Interviewer: The target is a TfoX/Sxy family protein from Actinomycetes: MGDDTADRIRAMLPVPWREKAMFGGLSFMVDDKMLLNVRRGGDLLVRVDPERSEKLVAEHGVAVAEMGAGRSMGPSWLTVPAEQFAGDEQLRVWLDEALAFNRQAVAHPRRRR

The starting nanobody, numbered sequentially along its chain, is: EVQLVESGGGLVQPGGSLRLSCAASGRINSNYDVGWFRQAPGQEREFVALIKLRDGSTDYSDSAKGRFTISRDNAKNTVYLQMNSLKPEDTGVYFCAAGPSTTGTNIYWGQGTQVTVSS

Predicted structure:
Amino acid sequence: MGDDTADRIRAMLPVPWREKAMFGGLSFMVDDKMLLNVRRGGDLLVRVDPERSEKLVAEHGVAVAEMGAGRSMGPSWLTVPAEQFAGDEQLRVWLDEALAFNRQAVAHPRRRR
Amino acid sequence: EVQLVESGGGLVQPGGSLRLSCAASGRINSNYDVGWFRQAPGQEREFVALIKLRDGSTDYSDSAKGRFTISRDNAKNTVYLQMNSLKPEDTGVYFCAAGPSTTGTNIYWGQGTQVTVSS
């Protein structure tokens, strides 16, 4: 029996992924980059485009996650409470934001593959 | 709270080796996971390696398998990344990260250490 949130994400992801249990949660990895982490408390840690972060915080009432080190990692990392993805359409919003940011590096077709 | 300090980065020729260290202040115990991530300029931070301190199990990215080894020294509260057969594409800032394996919402990151692989 898996985590309900994780099952919902597995059903909705349109790309190949890998899962890694780390940091007390379940990280969904796309192309070896962390897309998001499903925390055991039910919240998501989501990587988003830093240029969209302020808007997302304001629109959804979520918060930037601060990850020690003092480096500018803040805007890309949002903590999303469970109530902000209770419905599948809300969860899809967060998945789409994370996937869009993940694709930005791939969307520069520099023959990287 | 946990503070992490990476060290051991530097300039090395292709084929060379480096050993990175992640020293933790005080409270990393067997209930923590510790991982290494790296970020090249203009790239997202990507996973490299993970060690679970509870049982010592490890995991690696495809690019790290066979070349990198994550390990720990519990006496020094330090996790290492041994990097062998380095390639130019391994160039980047290497960050360690730590968080509780069970219940916990905080993931702690270090400041990073630069690794440059260049002839």

Designer: Every structure and binding outcome here is computed rather than measured.

Interviewer: The first step is G99P, in the binder's CDR3. What happens?

Designer: G99 only grazes target F23. With proline, the design scores below the start and has no reliable pose. The loop may need a backbone shape that proline forbids. The start remains the current lead.

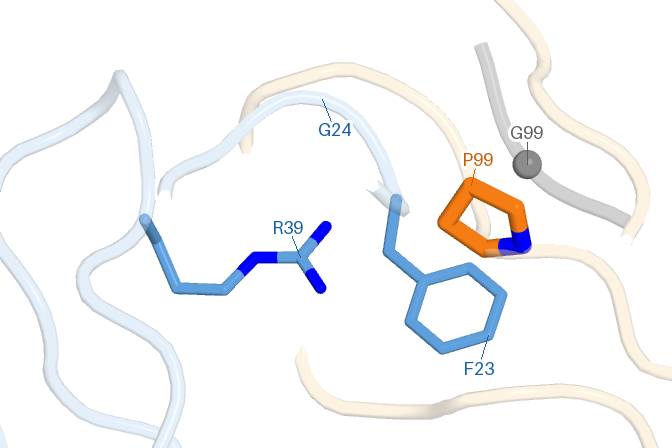
G99P near target F23, G24 and R39, with the old side chain gray, the new one orange and target residues blue. These views use one predicted model apiece and draw its polar contacts as dashes; the description keeps to bonds found in a majority of the models.

Interviewer: What about L50M+K52T+D59Y+I107W?

Designer: In CDR2, L50 rests on target M22, K52 hydrogen-bonds to the target's A21 backbone, and D59 forms a salt bridge with target K20. In CDR3, I107 lies against target F23. The combination comes out behind in the prediction, its placement uncertain. Losing the charge pair could contribute, but no edit is isolated.

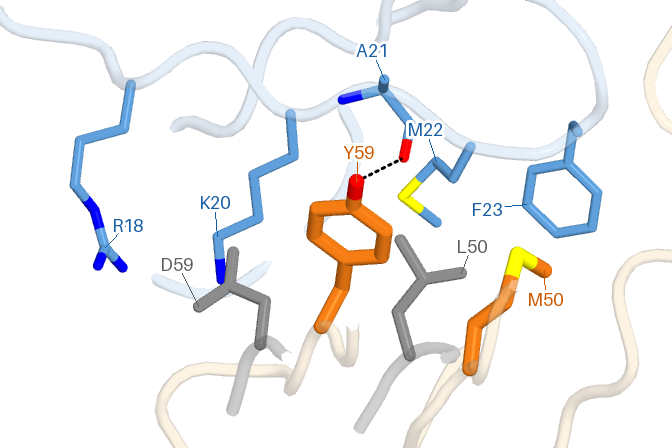
D59Y and L50M beside target R18, K20, A21, M22 and F23.

Interviewer: And D33Y+K52Y+D59E+T102Y?

Designer: D33, in CDR1, lies against target F23 and hydrogen-bonds to its backbone. K52 and D59 hold target A21 and K20, while T102 brushes target G24 and R40. These edits are predicted to destabilize the complex, and no clear pose emerges. Three added aromatic rings may be too bulky.

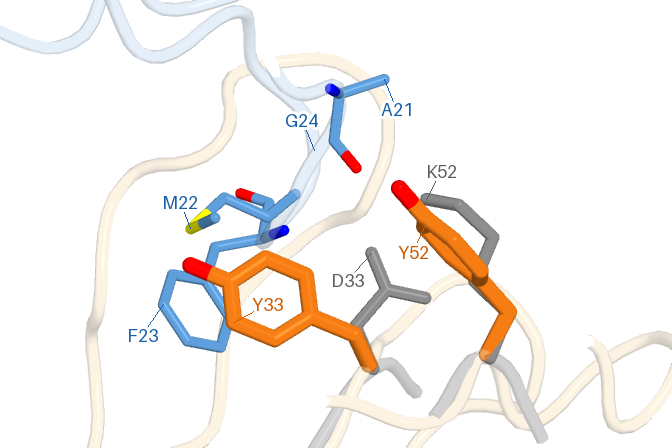
D33Y and K52Y, laid onto the earlier pose, near target A21, M22, F23 and G24.

Interviewer: How does D33M fare alone?

Designer: It replaces that aspartate against target F23, and the result is expected to be a weaker binder. Its contacts are uncertain. Methionine is hydrophobic enough for a phenyl ring, but probably cannot replace the carboxylate's hydrogen bond to the backbone.

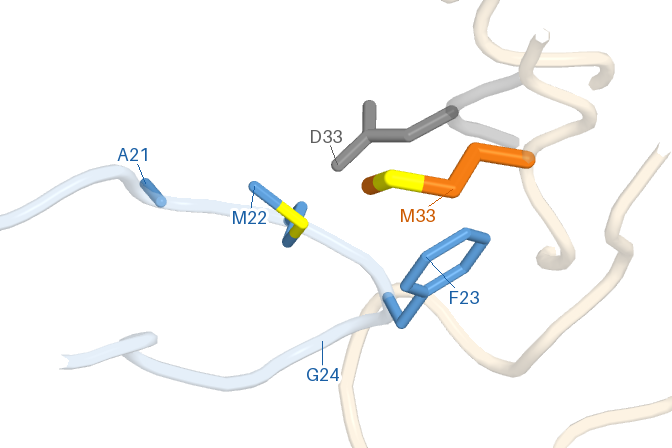
D33M beside target A21, M22, F23 and G24.

Interviewer: What does G104R do in CDR3?

Designer: G104 has no lasting contact with the target. Arginine scores below the current lead and leaves the pose unresolved. Contacts don't explain this, though the loop may rely on glycine's flexibility.

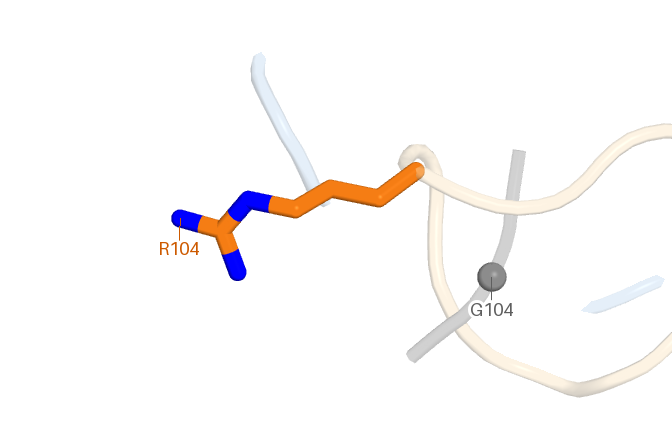
G104R laid onto the earlier pose, with no target residue close enough to draw.

Interviewer: And A97G, at the base of that loop?

Designer: A97 sets its methyl group against target F23. The prediction is essentially level. Glycine hardly reaches the ring, suggesting that the methyl contributes little. The edit is not kept.

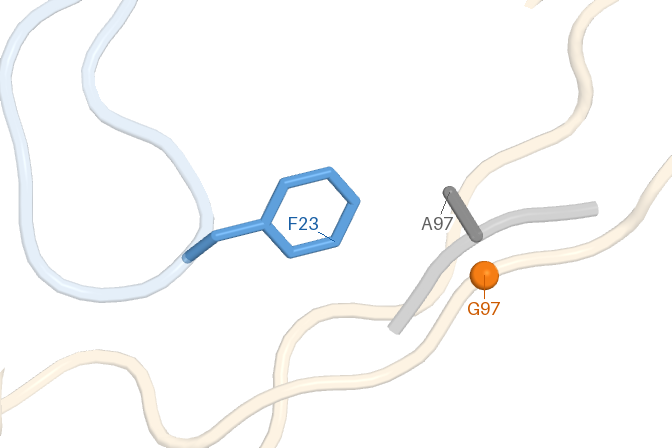
A97G next to target F23.

Interviewer: What comes of T105A?

Designer: T105, in CDR3, only skims target R39. Predicted binding is about unchanged. A105 makes a backbone hydrogen bond to R39, and binder S61 meets target D32, but binder E44 leaves target K33. These changes may cancel, and the current lead stays.

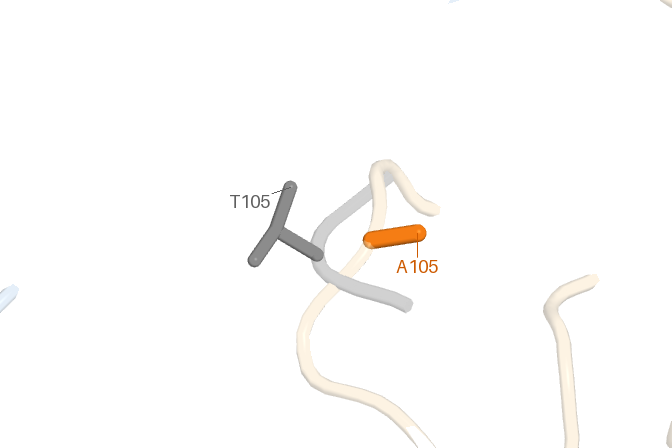
T105A, with the old binder laid onto the new pose and no target residue close enough to draw.

Interviewer: Next is I107P.

Designer: I107 is the CDR3 isoleucine lying against target F23. Proline is predicted to boost binding greatly, and this becomes the current lead. P107 still rests on F23. Binder V2 and S101 gain backbone hydrogen bonds to target R71 and R40, respectively, and binder N106 settles against target M73 as binder R45 leaves it. Proline probably stiffens the loop in a useful shape while preserving a nonpolar contact.

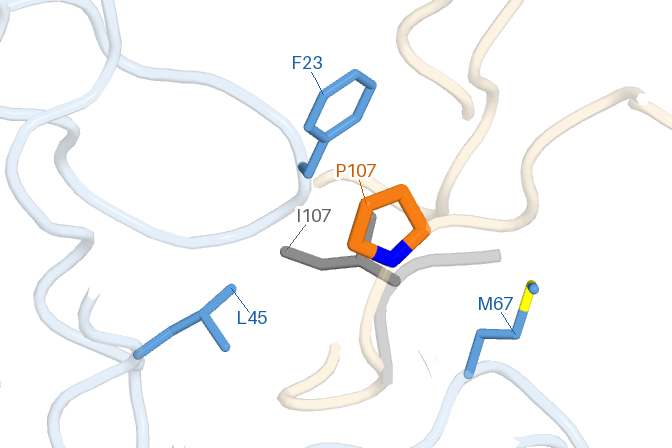
I107P among target F23, L45 and M67.

Interviewer: What happens with G35K?

Designer: G35, in CDR1, is just within reach of target F23. Lysine comes out far behind in the prediction, with no dependable pose. A long, charged side chain likely crowds the space that the ring occupies.

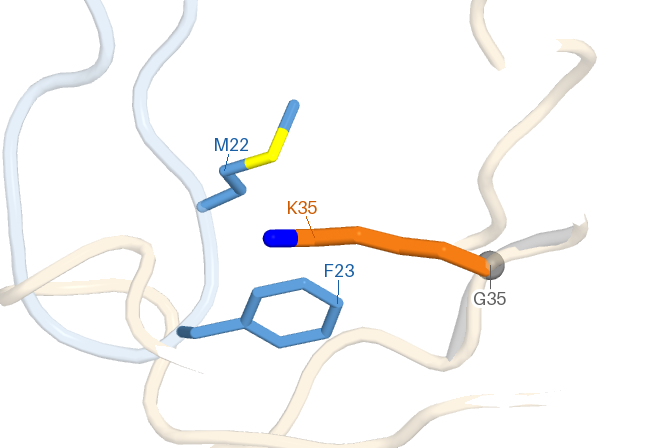
G35K, laid onto the earlier pose, near target M22 and F23.

Interviewer: And D59N+A98I+G104K+N106D?

Designer: D59 pairs with target K20, while A98 and G104 graze target F23 and R39. N106 touches target M73 and hydrogen-bonds to the target's E66 backbone. This is expected to be a much weaker binder, and its position is unclear. Neutralizing D59 or enlarging the small loop residues could each be responsible.

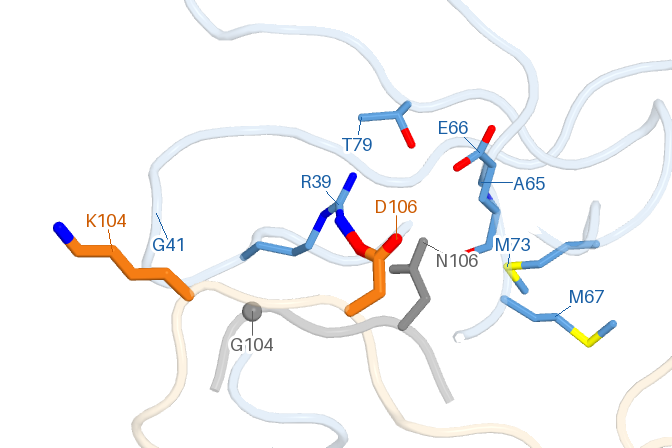
N106D and G104K near target R39, E66, M67 and M73.

Interviewer: How about S101E?

Designer: S101, in CDR3, hydrogen-bonds through its backbone to target R40. Glutamate scores above the current lead and takes its place. The backbone bond persists, and binder E1 now touches target G68. A negative charge may suit the nearby arginine, but no salt bridge to it appears, so the contacts leave the gain largely unexplained.

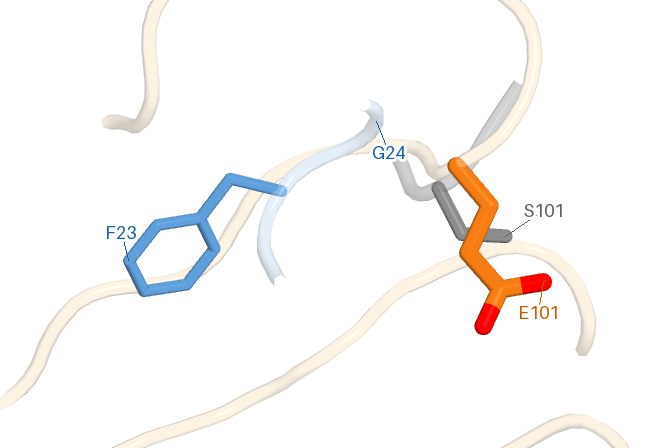
S101E near target F23 and G24.

Interviewer: And its neighbor, with P100A?

Designer: P100 shares a backbone hydrogen bond with target G24. The design scores about the same and is set aside. A100 only brushes target F23 and G24, while binder N106 gains contact with target L45 and binder P107 with target M73. Those additions may offset the lost bond.

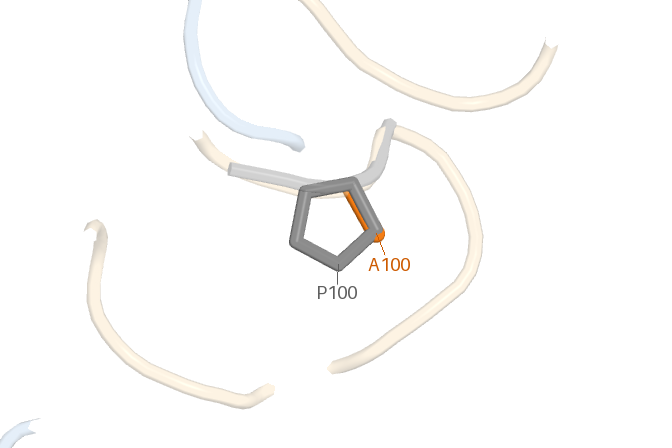
P100A, with no target residue close enough to draw.

Interviewer: What about D59G+A98K+T102N+G104S?

Designer: D59 supplies the salt bridge to target K20. The other three lightly touch target F23, R40 and R39, respectively. Together the edits are predicted to diminish binding sharply, and the pose cannot be trusted. The missing acid or a lysine near F23 might be to blame, but their effects are inseparable.

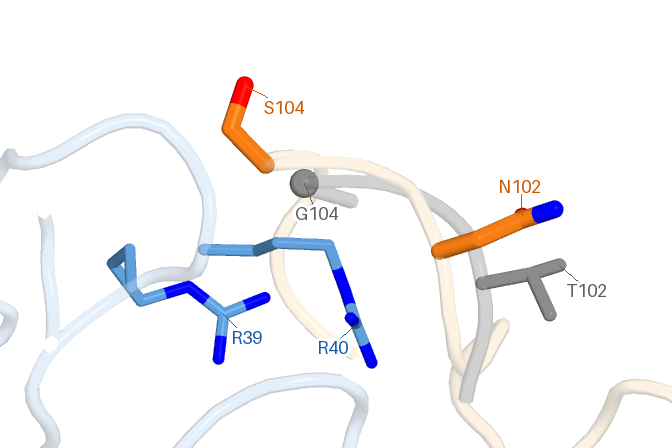
G104S and T102N beside target R39 and R40.

Interviewer: What does T105F do?

Designer: In the current lead, T105 makes a backbone hydrogen bond to target R39. Phenylalanine comes out behind in the prediction. It keeps that bond but adds no packing, so in this loop arrangement the ring apparently finds nowhere to bury itself.

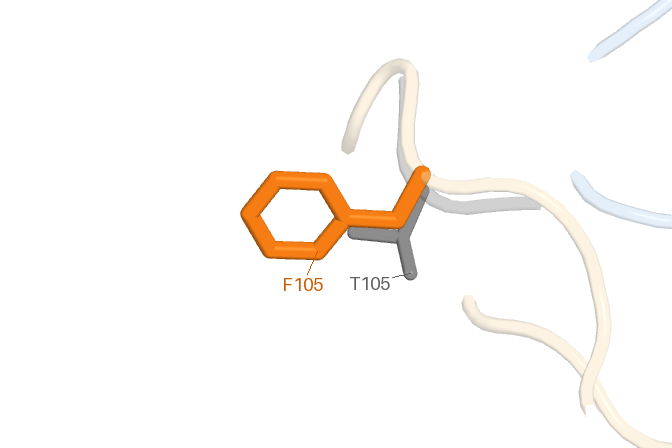
T105F, with no target residue close enough to draw.

Interviewer: Back in CDR1, what about D33E?

Designer: D33 still lies against target F23 and bonds to its backbone. Glutamate is predicted to destabilize the complex severely, leaving no settled pose. Since the charge is unchanged, aspartate's shorter reach probably matters.

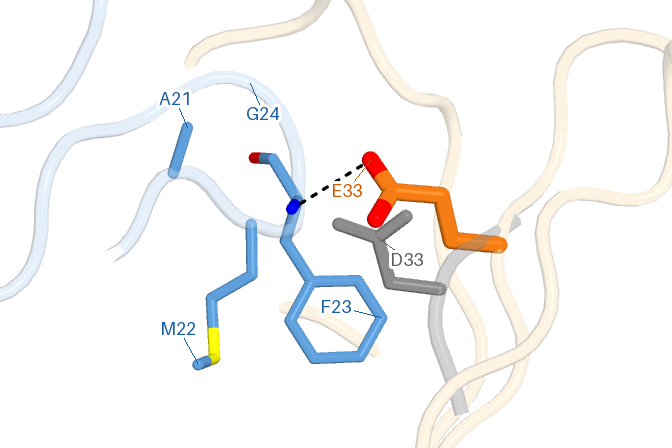
D33E beside target A21, M22, F23 and G24.

Interviewer: And P100R?

Designer: P100 has its backbone bond with target G24. Arginine scores below the current lead. That bond survives, but binder E1 loses a salt bridge to target R71, and binder V2 loses its backbone bond to the same residue. The cost seems indirect, perhaps a small shift in how the binder sits.

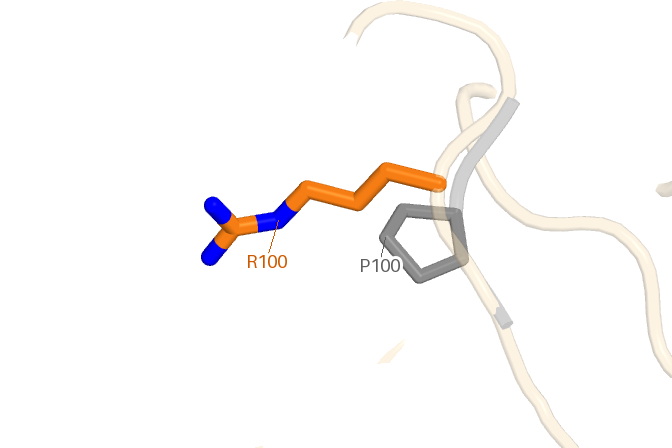
P100R, with no target residue close enough to draw.

Interviewer: How does L50G+D59Y+T102P+P107F fare?

Designer: L50 covers target M22 and F23, D59 pairs with target K20, T102 skims target R40, and P107 rests on F23. The variant falls far behind in the prediction and has no credible pose. It removes a hydrophobic side chain, an acid and the loop's proline at 107, any of which could matter.

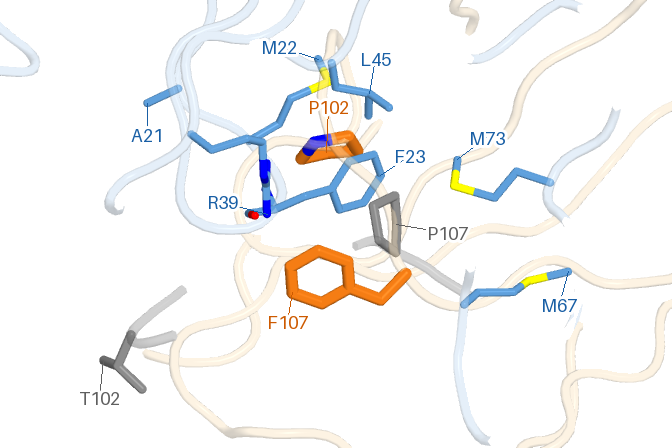
P107F and T102P, laid onto the earlier pose, near target F23, R39, L45 and M67.

Interviewer: What about N31D+P100R+E101Y+T105F?

Designer: N31, in CDR1, has no stable target contact. P100, E101 and T105 make backbone hydrogen bonds to target G24, R40 and R39, respectively. The combination is predicted to stabilize the complex and becomes the current lead.

The pose shifts. F105 now nestles among target M22, F23, M34, N37, L45, M67 and W77, with backbone bonds to F23 and R39. D31 still makes no steady contact, while R100 and Y101 touch only lightly. Binder E44 gains a hydrogen bond to target S76, and binder E46 a salt bridge to target R47. Meanwhile, binder E1 loses its contacts and binder R45 approaches the like-charged target R71.

Burying the ring in a mostly hydrophobic pocket is a plausible reason for the gain. Yet T105F and P100R each score below their parent alone, so the benefit appears to depend on the combination.

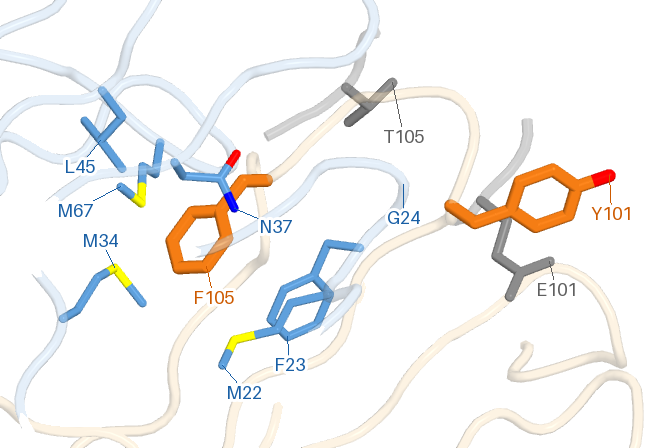
T105F and E101Y, with the old binder laid onto the new pose, near target M22, F23, M34, N37, L45 and M67.

Interviewer: And D31N+Y101S+F105T+P107I?

Designer: D31 has no steady partner, Y101 brushes target F23, G24 and R40, and F105 fills the pocket. P107 lies against target F23 and M67 and shares a backbone bond with target G68. The result is expected to be a far weaker binder and is dropped. T105 merely grazes target R39, I107 retains only F23, and the bonds to target S76 and R47 disappear. This fits a major role for the ring and the proline, though four edits come together.

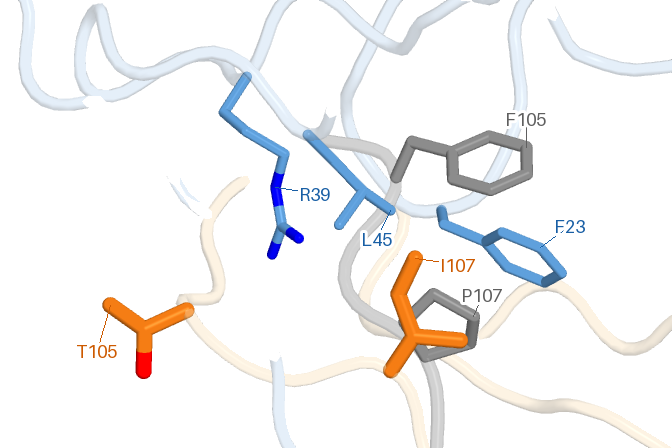
F105T and P107I, with the old binder laid onto the new pose, near target F23, R39 and L45.

Interviewer: Which design is best overall?

Designer: The one carrying N31D+P100R+S101Y+T105F+I107P relative to the start. It scores far above the start, with a confidently predicted interface: EVQLVESGGGLVQPGGSLRLSCAASGRINSDYDVGWFRQAPGQEREFVALIKLRDGSTDYSDSAKGRFTISRDNAKNTVYLQMNSLKPEDTGVYFCAAGRYTTGFNPYWGQGTQVTVSS

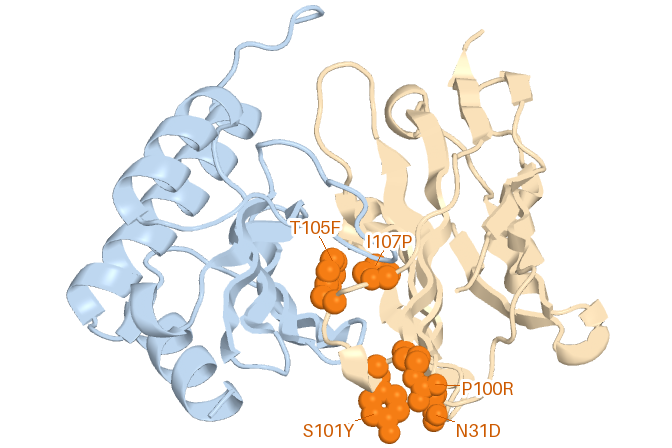
The whole final complex, with the target pale blue, the binder pale orange and side chains that differ from the start as orange spheres.

Interviewer: What does this target want from a binder?

Designer: The predictions favor surrounding target F23 and filling the hydrophobic pocket beside it. That means a short aspartate at binder 33, proline at 107, and phenylalanine at 105 when the surrounding loop lets it reach the pocket. Binder F37, F47, L50 and W109 add nonpolar contact with target F23 and the nearby methionines. At the edges, binder acids D59, D62 and E46 pair with target K20, R18 and R47, though none is tested alone.

The predictions argue against lengthening D33, putting proline at 99, or replacing the glycines at 35 and 104 with long, positively charged side chains. They also favor judging CDR3 edits together, since a ring that finds no partner in one loop arrangement can sit at the center of the interface in another.